# Designing an antibody against an archaeal NusA-like factor

Our target is the NusA-like transcription termination signal-binding factor from Archaea.

Here is its sequence: MEITGEDLKLINLFESVTGVIPSDMEAVEDGIVFLVDEANLGKAIGKKGANIQKLRTKLRKNVLVSKDGDDPEEFIRGFFNNIDILSFEIREAPGQKVAFIAVPDTQRGIAIGRAGIRVKAAKAFLKKKFGTDLMLKTRRVG

And here is our starting antibody Fv, numbered sequentially along each chain: VH: QITLKESGPTLVKPTQTLTLTCTFSGFSLSDAEVALSWIRQPPGKALEWLALIRGEYDNDNNPSLKSRLTVTKDTSKNQVVLTMTNMDPVDTATYYCARSYYFRGFDYWGQGTLVTVSS VL: DIQMTQSPSSLSTSVGDRVTITCRASQGIYINLAWYQQKPGKAPKLLIYEADSLQSGVASRFSGSGSGTDFTFTISSLQPEDVATYFCQQYMSDPWTFGQGTKLEIK

This is the structural model for those sequences.
């Protein structure tokens, strides 16, 4: 993980508020996403989400905390925990790796998130962690 | 498929203790991002949040009701139980259990059960 | 407690009209606001969370906006099935609180 001086400040703030060291983070336009191990997710969120709200106040930005994962599929399913992943497929060619993910058309807004923060972070994490690009598709259900 | 259903008495007398059970399916309270709340609505009035439980991290009640509320869970039965002591006619309301994900409002609700407090 | 004040308390308008309902919080709640629809005898239905995010399965004619203390809920083109009471809810601070509701009717 490549860490800038600004990233280190954000990681230190996260730890000081939550008592948890994040396993990864991405700052995207209009938001910051921290990843934690599943065992630490409840502590990182805090009582009634208080840690998340405190971070949002201190940073004056939206803040999300999600589960980390050890491979592309585990990561995506944990990151999009409240979303039905209808299909997950990795297509590889020399020098190119793309994860194709389908979600219900009715859940597109949740997958994208406010100001696109969730999908932007997912793309950044997947590329950084696994060298994998993300193509998000919707599929009509029902 | 996520479902919630409230069960319990529909008529209680003043001073009695109300016990309501929420039976749910399609999610787990061991998920740190999921919470279950009790919410009531007196006839013709606004909703009032009563209590919340989230795994081992939250078990809180509305301060205005202080020690009248107890919320417990039985994860093996997918049940959450609300106990409310010293019922009064002003507590007449429809009682709901509802789920929230990542504290984003209540995305799934039970049908509700009307509880009337009357002599 | 954070008080949630809605305006108007009731509204009667025509099919196809644009409907606007406002919600004001007594303290800043950032984007921690939800909008619900409730029909008589039914449980509330979540429409909008995080002030402007559309809940799964909700029609695109519903939208929300705002942050801080002032929030707006809009139905772009009223349909007959939209007759209901609409209310906001903050989930920033304990206790979580709801607006008194806006009853929407069709002329």
């Amino acid at each position: 993980m490549e860490i800038t001086g600004e990233d280190l400040k954000l990681i230190n703030l996260f730890e000081s508020v939550t008592g948890v060291i994040p396993s990864d983070m991405e700052a995207v336009e209009d938001g910051i996403v921290f990843l934690v191990d599943e065992a630490n997710l409840g502590k990182a969120i805090g009582k009634k989400g208080a840690n998340i709200q405190k971070l949002r106040t201190k940073l004056r930005k939206n803040v999300l905390v999600s589960k980390d994962g050890d491979d592309p599929e585990e990561f995506i399913r944990g990151f999009f925990n409240n979303i039905d992943i209808l299909s997950f497929e990795i297509r590889e060619a020399p020098g190119q790796k793309v994860a194709f993910i389908a979600v219900p058309d009715t859940q597109r807004g949740i997958a994208i998130g406010r100001a696109g923060i969730r999908v932007k972070a997912a793309k950044a994490f997947l590329k950084k962690k696994f060298g994998t690009d993300l193509m998000l598709k919707t599929r009509r259900v029902g | 498929q996520i479902t919630l259903k409230e069960s319990g008495p529909t008529l209680v007398k003043p001073t009695q203790t109300l016990t309501l059970t929420c039976t749910f399916s399609g999610f787990s309270l061991s998920d740190a991002e999921v919470a279950l709340s009790w919410i009531r609505q007196p006839p013709g009035k606004a909703l009032e949040w009563l209590a919340l439980i989230r795994g081992e991290y939250d078990n809180d009640n509305n301060p205005s009701l202080k020690s009248r509320l107890t919320v417990t869970k039985d994860t093996s039965k997918n049940q959450v139980v609300l106990t409310m002591t010293n019922m009064d006619p002003v507590d007449t309301a429809t009682y709901y259990c509802a789920r929230s994900y990542y504290f984003r409002g209540f995305d799934y609700w039970g049908q509700g059960t009307l509880v009337t407090v009357s002599s | 407690d954070i008080q949630m004040t809605q305006s108007p308390s009731s509204l009667s308008t025509s099919v196809g009209d644009r409907v606007t309902i406002t919600c004001r919080a007594s303290q800043g709640i950032y984007i921690n606001l939800a909008w619900y629809q409730q029909k008589p005898g039914k449980a509330p239905k979540l429409l909008i969370y995080e002030a402007d995010s559309l809940q799964s399965g909700v029609a695109s004619r519903f939208s929300g906006s705002g942050s801080g203390t002032d929030f707006t809920f809009t139905i772009s083109s009223l349909q007959p099935e939209d007759v209901a009471t609409y209310f906001c809810q903050q989930y920033m601070s304990d206790p979580w609180t709801f607006g008194q509701g806006t009853k929407l009717e069709i002329k």

Every structure and outcome here is a computed prediction, with no binding measurements behind it.

## 1. Light D94Y

We begin with light D94Y, in CDR-L3, and predicted binding is much weaker. The aspartate lies against target K48 and forms a salt bridge with it. With tyrosine, the antibody cannot be placed reliably, so we can only suspect lost charge or added bulk. The starting design remains the template, our best design so far.

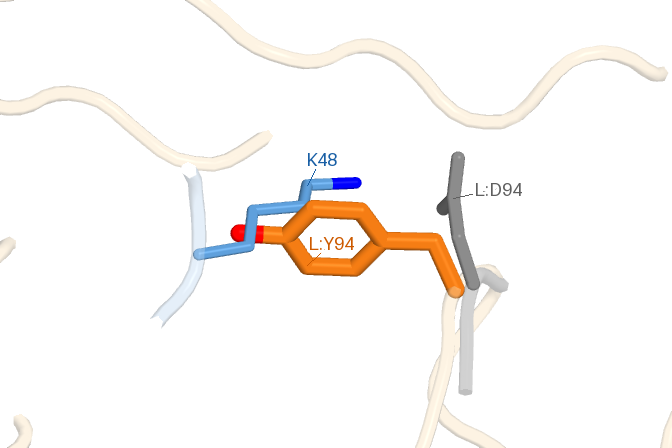
Light D94Y is laid onto the template's pose beside target K48, with the old side chain gray, the new one orange and the target blue. These views use one predicted model apiece and draw its polar contacts as dashes; only those that persist from model to model count as bonds in the text.

## 2. Heavy F103L

With heavy F103L, in CDR-H3, the modelled interaction gets stronger. Phenylalanine rests on target I45, K48 and G49, whereas leucine keeps G49 and reaches the helix residues I52 and Q53. Heavy Y101 stops touching target N81, and light D94 no longer presses against target K48. Perhaps the smaller, branched side chain fits this helix well enough to compensate. This mutant becomes the template.

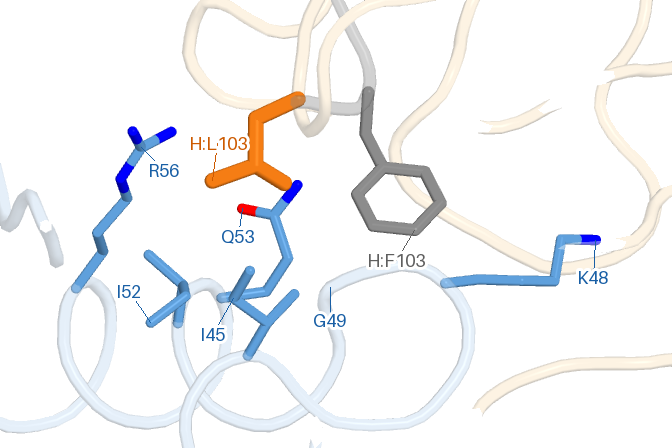
Heavy F103L is shown among target I45, K48, G49, I52, Q53 and R56.

## 3. Heavy Y101N

Heavy Y101N, in the same loop, is predicted to bind far worse. The tyrosine leans on target N82, and asparagine offers much less surface. The ring may therefore matter, although the mutant yields no dependable structure to check. We keep the tyrosine.

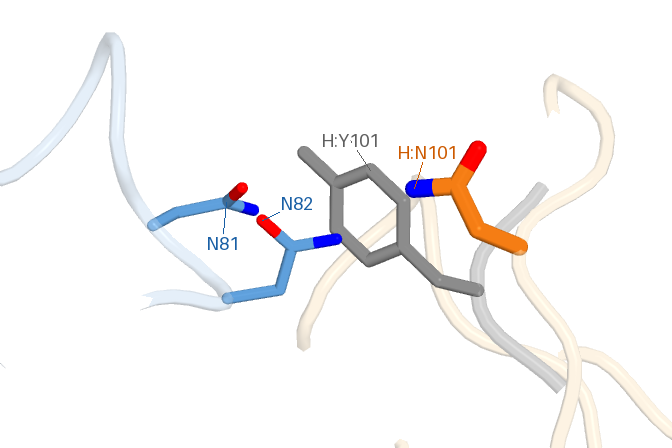
Heavy Y101N appears beside target N81 and N82.

## 4. Light S53M

Now take light S53M, in CDR-L2: predicted binding is stronger. Serine only grazes target R114, while methionine lies against both G113 and R114. Remember that arginine has a hydrocarbon stem beneath its charged tip, which a flexible, nonpolar side chain can plausibly cover. We carry the methionine forward.

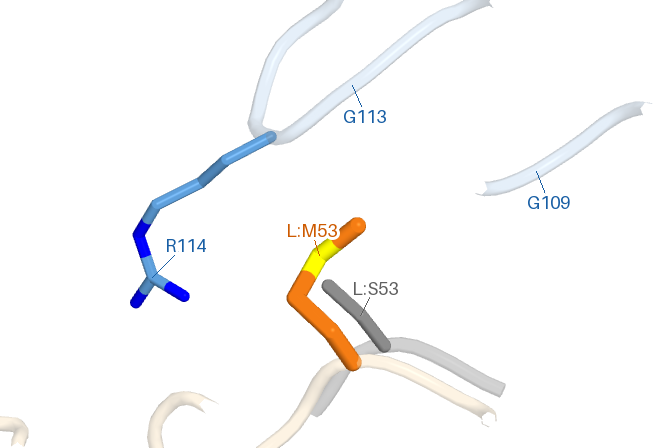
Light S53M is drawn with target G109, G113 and R114.

## 5. Heavy A32S + heavy L103F + light M53S

For heavy A32S + heavy L103F + light M53S, the modelled interaction gets much weaker. No trustworthy pose emerges. Two edits undo our earlier gains, and the third puts a hydroxyl in CDR-H1 where alanine meets the nonpolar target L41. That could be a further penalty, but this comparison cannot divide the blame. The template stands.

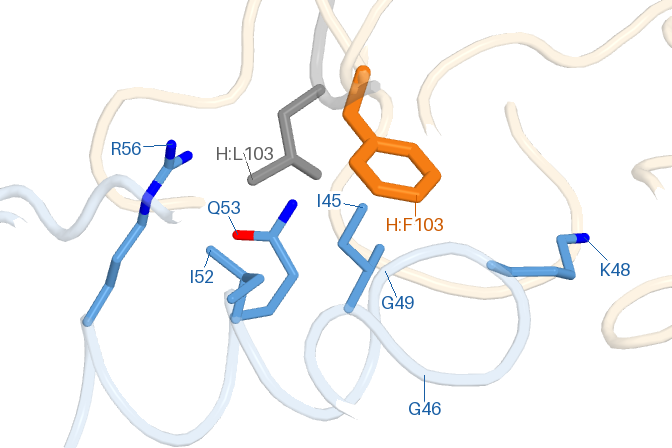
Heavy L103F is shown near target I45, K48, G49, I52 and Q53.

## 6. Heavy L52Q + heavy D60W + light S56T

Combine heavy L52Q + heavy D60W + light S56T, and predicted binding is far weaker. In CDR-H2, heavy D60 makes salt bridges with target K47 and K48; tryptophan touches both but cannot pair with their charges. Heavy Q52 still meets target K48, and light T56 keeps the hydrogen bond to the target T106 backbone while adding packing there.

Elsewhere, heavy Y102 gains target I52, heavy L103 loses target G49, and light Y49 loses target I110. The missing salt bridges are a likely cause, though no edit is isolated. We keep none of them.

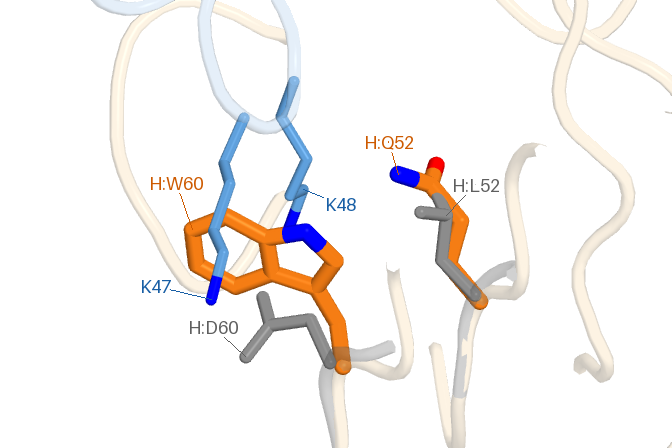
Heavy D60W + heavy L52Q appear with target K47 and K48.

## 7. Heavy E56Y

The mutant heavy E56Y, in CDR-H2, is predicted to bind worse. Neither side chain touches the target consistently, but nearby heavy D58 loses contact with target K47. The effect may be indirect, through loop shape or reduced negative charge near the target's lysines. The template is unchanged.

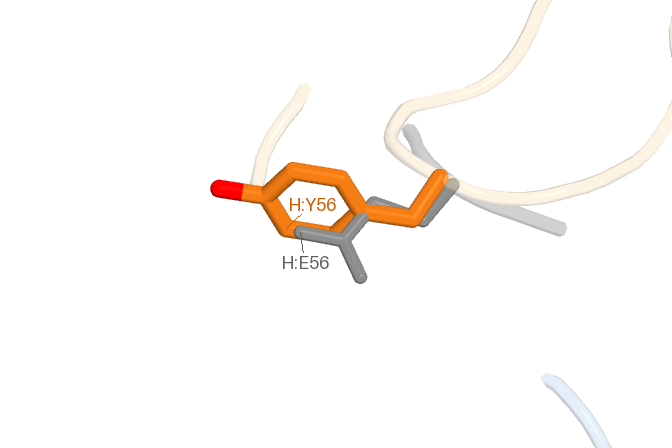
Heavy E56Y is shown with no target residue close enough to draw.

## 8. Light D94G

Light D94G leaves predicted binding about the same. The salt bridge to target K48 disappears, glycine hardly reaches that lysine, and light Y49 loses target I110. Think back to the first mutant: if the charge is dispensable, tyrosine's bulk was more likely the trouble. The template keeps its aspartate.

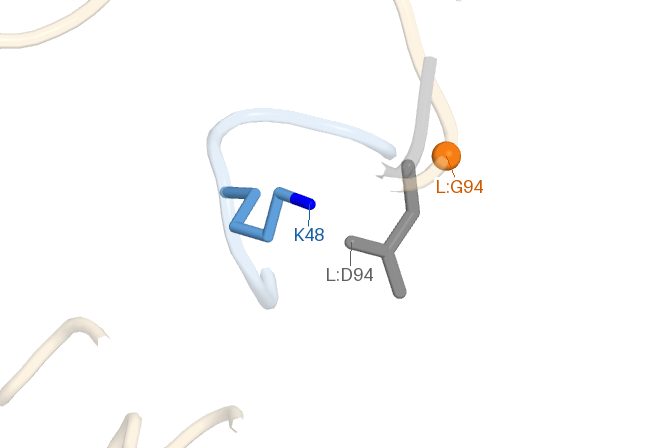
Light D94G is drawn beside target K48.

## 9. Heavy Y57F

With heavy Y57F, in CDR-H2, predicted binding is weaker. Both rings sit on target G42, so the contacts do not explain why removing the hydroxyl matters. We stay with tyrosine.

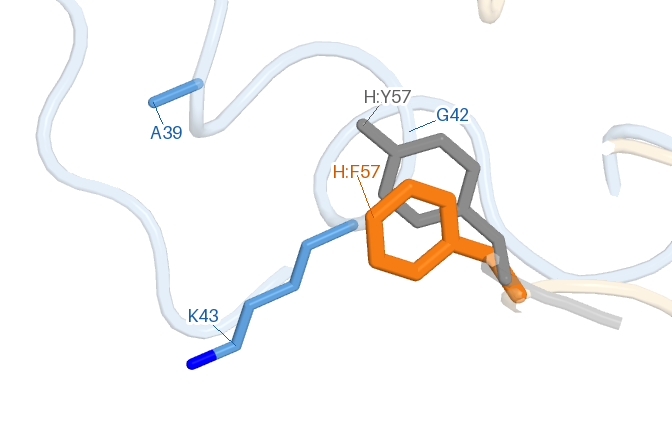
Heavy Y57F appears near target A39, G42 and K43.

## 10. Heavy L52N + heavy Y101F + heavy L103F

Next comes heavy L52N + heavy Y101F + heavy L103F, and the modelled interaction gets weaker. Asparagine only brushes target K48, where leucine rested against it. Heavy F101 touches target N81 as well as N82, and heavy F103 trades target I52 and Q53 for I45 and K48.

Meanwhile, heavy D58 gains target K48 and heavy Y102 gains target L64, but light Y49 loses target I110. The result fits the earlier preference for heavy L103, though the other edits may contribute. We set this mutant aside.

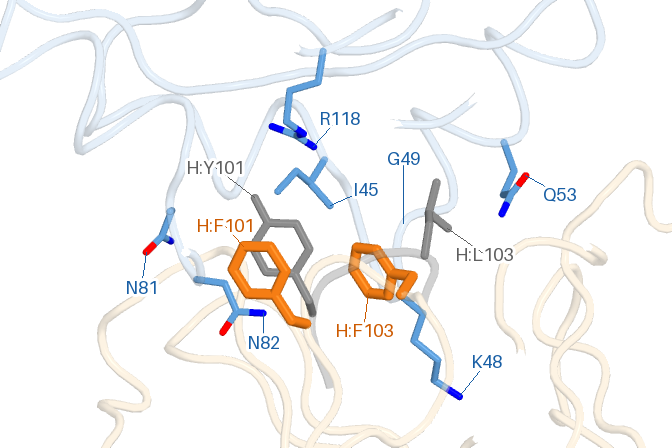
Heavy L103F + heavy Y101F are shown with target I45, K48, G49, Q53, N81 and N82.

## 11. Heavy E33Y + heavy Y57F + heavy L103Y

Heavy E33Y + heavy Y57F + heavy L103Y is predicted to bind much worse. Its placement is too uncertain to read, so consider the template. Heavy E33, in CDR-H1, touches target L41 and hydrogen-bonds to N81, heavy Y57 covers target G42, and heavy L103 meets target G49, I52 and Q53. Two new rings might crowd the interface, and heavy Y57F is already unfavorable alone. Nothing is carried forward.

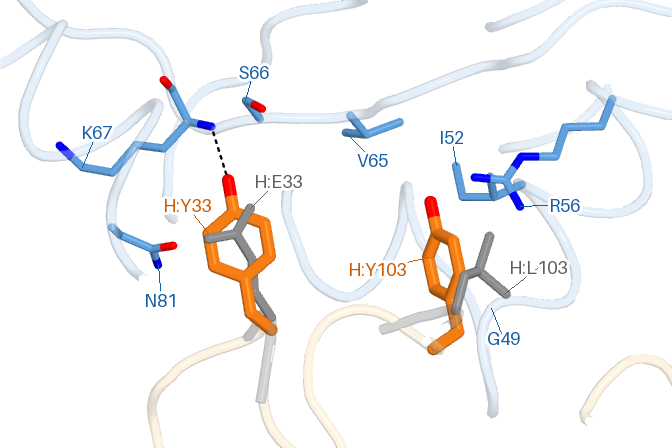
Heavy L103Y + heavy E33Y appear among target G49, I52, R56, V65 and N81.

## 12. Heavy R54E + heavy E56Y + light D94G

For heavy R54E + heavy E56Y + light D94G, predicted binding is stronger. Heavy R54 hydrogen-bonds to the target backbone at G46, whereas glutamate does so at K48. Heavy Y56 now lies on target G42 and K43, and its neighbor Y57 gains hydrogen bonds to their backbones, plus contact with target G46. There are losses too: light G94 gives up the salt bridge to target K48, while target K47 loses its packing with heavy D58 and its salt bridge with heavy D60.

Notice that heavy E56Y alone was unfavorable and light D94G neutral. Replacing a positive residue near the target's lysines may let CDR-H2 settle differently, but we never see heavy R54E alone, so credit belongs to the combination. All three edits enter the template.

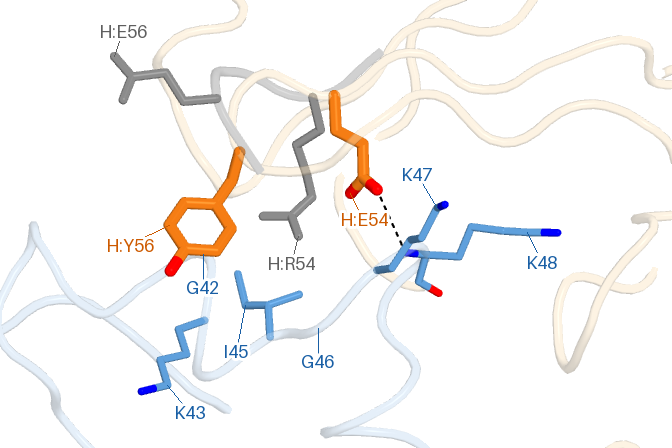
Heavy R54E + heavy E56Y are drawn with target G42, K43, G46, K47 and K48.

## 13. Light Y30T

With light Y30T, in CDR-L1, the modelled interaction is essentially unchanged. Tyrosine rests on target R56, while threonine finds no lasting partner, and heavy D58 and N59 lose backbone hydrogen bonds to target K47. In return, heavy Y102 reaches target I52 and light E50 forms a salt bridge with target R114. These shifts may cancel out. We retain the template.

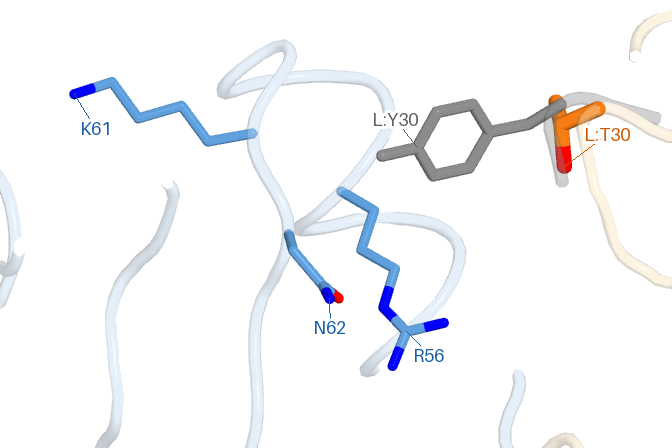
Light Y30T is shown near target R56, K61 and N62.

## 14. Heavy Y57F

Heavy Y57F, made on the current template, is predicted to bind worse. Phenylalanine preserves the contacts with target G42, G46 and K47 but loses the hydrogen bonds to the G42 and K43 backbones. That probably contributes, although this edit also hurt before those bonds appeared, so they cannot be the whole explanation. Tyrosine stays.

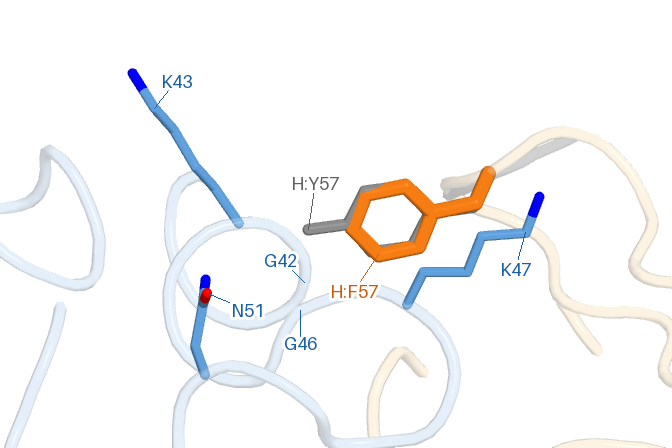
Heavy Y57F appears among target G42, K43, G46, K47 and N51.

## What this target wants from a binder

Our best design is mutant 12, carrying heavy R54E + heavy E56Y + heavy F103L + light S53M + light D94G. It is predicted to bind far better than the starting antibody, and its interface is modelled with confidence.

Here is its sequence: VH: QITLKESGPTLVKPTQTLTLTCTFSGFSLSDAEVALSWIRQPPGKALEWLALIEGYYDNDNNPSLKSRLTVTKDTSKNQVVLTMTNMDPVDTATYYCARSYYLRGFDYWGQGTLVTVSS VL: DIQMTQSPSSLSTSVGDRVTITCRASQGIYINLAWYQQKPGKAPKLLIYEADMLQSGVASRFSGSGSGTDFTFTISSLQPEDVATYFCQQYMSGPWTFGQGTKLEIK

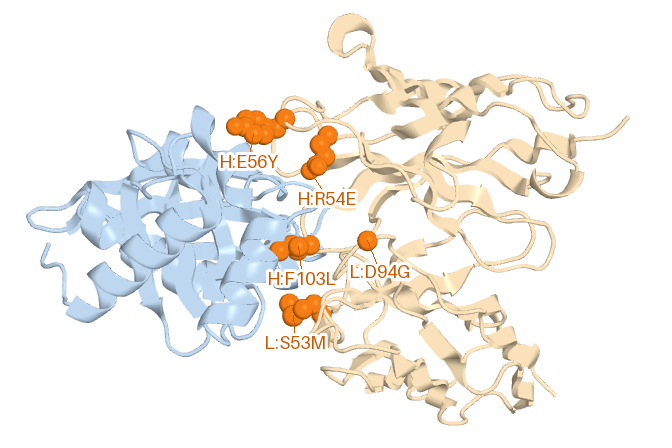
The whole final complex shows the target in pale blue and the antibody in pale orange, with side chains that differ from the start as orange spheres.

So what do the predictions favor? In CDR-H3, they favor leucine at heavy 103, against target I52 and Q53, and tyrosine at heavy 101, against target N82. At light 53, they prefer a long, nonpolar methionine over target G113 and R114.

Along target G42 to K48, they favor an aromatic, acidic CDR-H2: heavy Y57 with its hydroxyl, and heavy E54 and Y56 introduced together, alongside light G94. The best design also retains heavy L52 and D60 at target K48, and heavy A32 and E33 near target L41 and N81, though our evidence there comes only from combined edits.

The predictions tolerate threonine at light 30 and glycine at light 94. They argue against a bulky ring at light 94 or heavy 103, shrinking heavy Y101 to asparagine, and removing the hydroxyl from heavy Y57.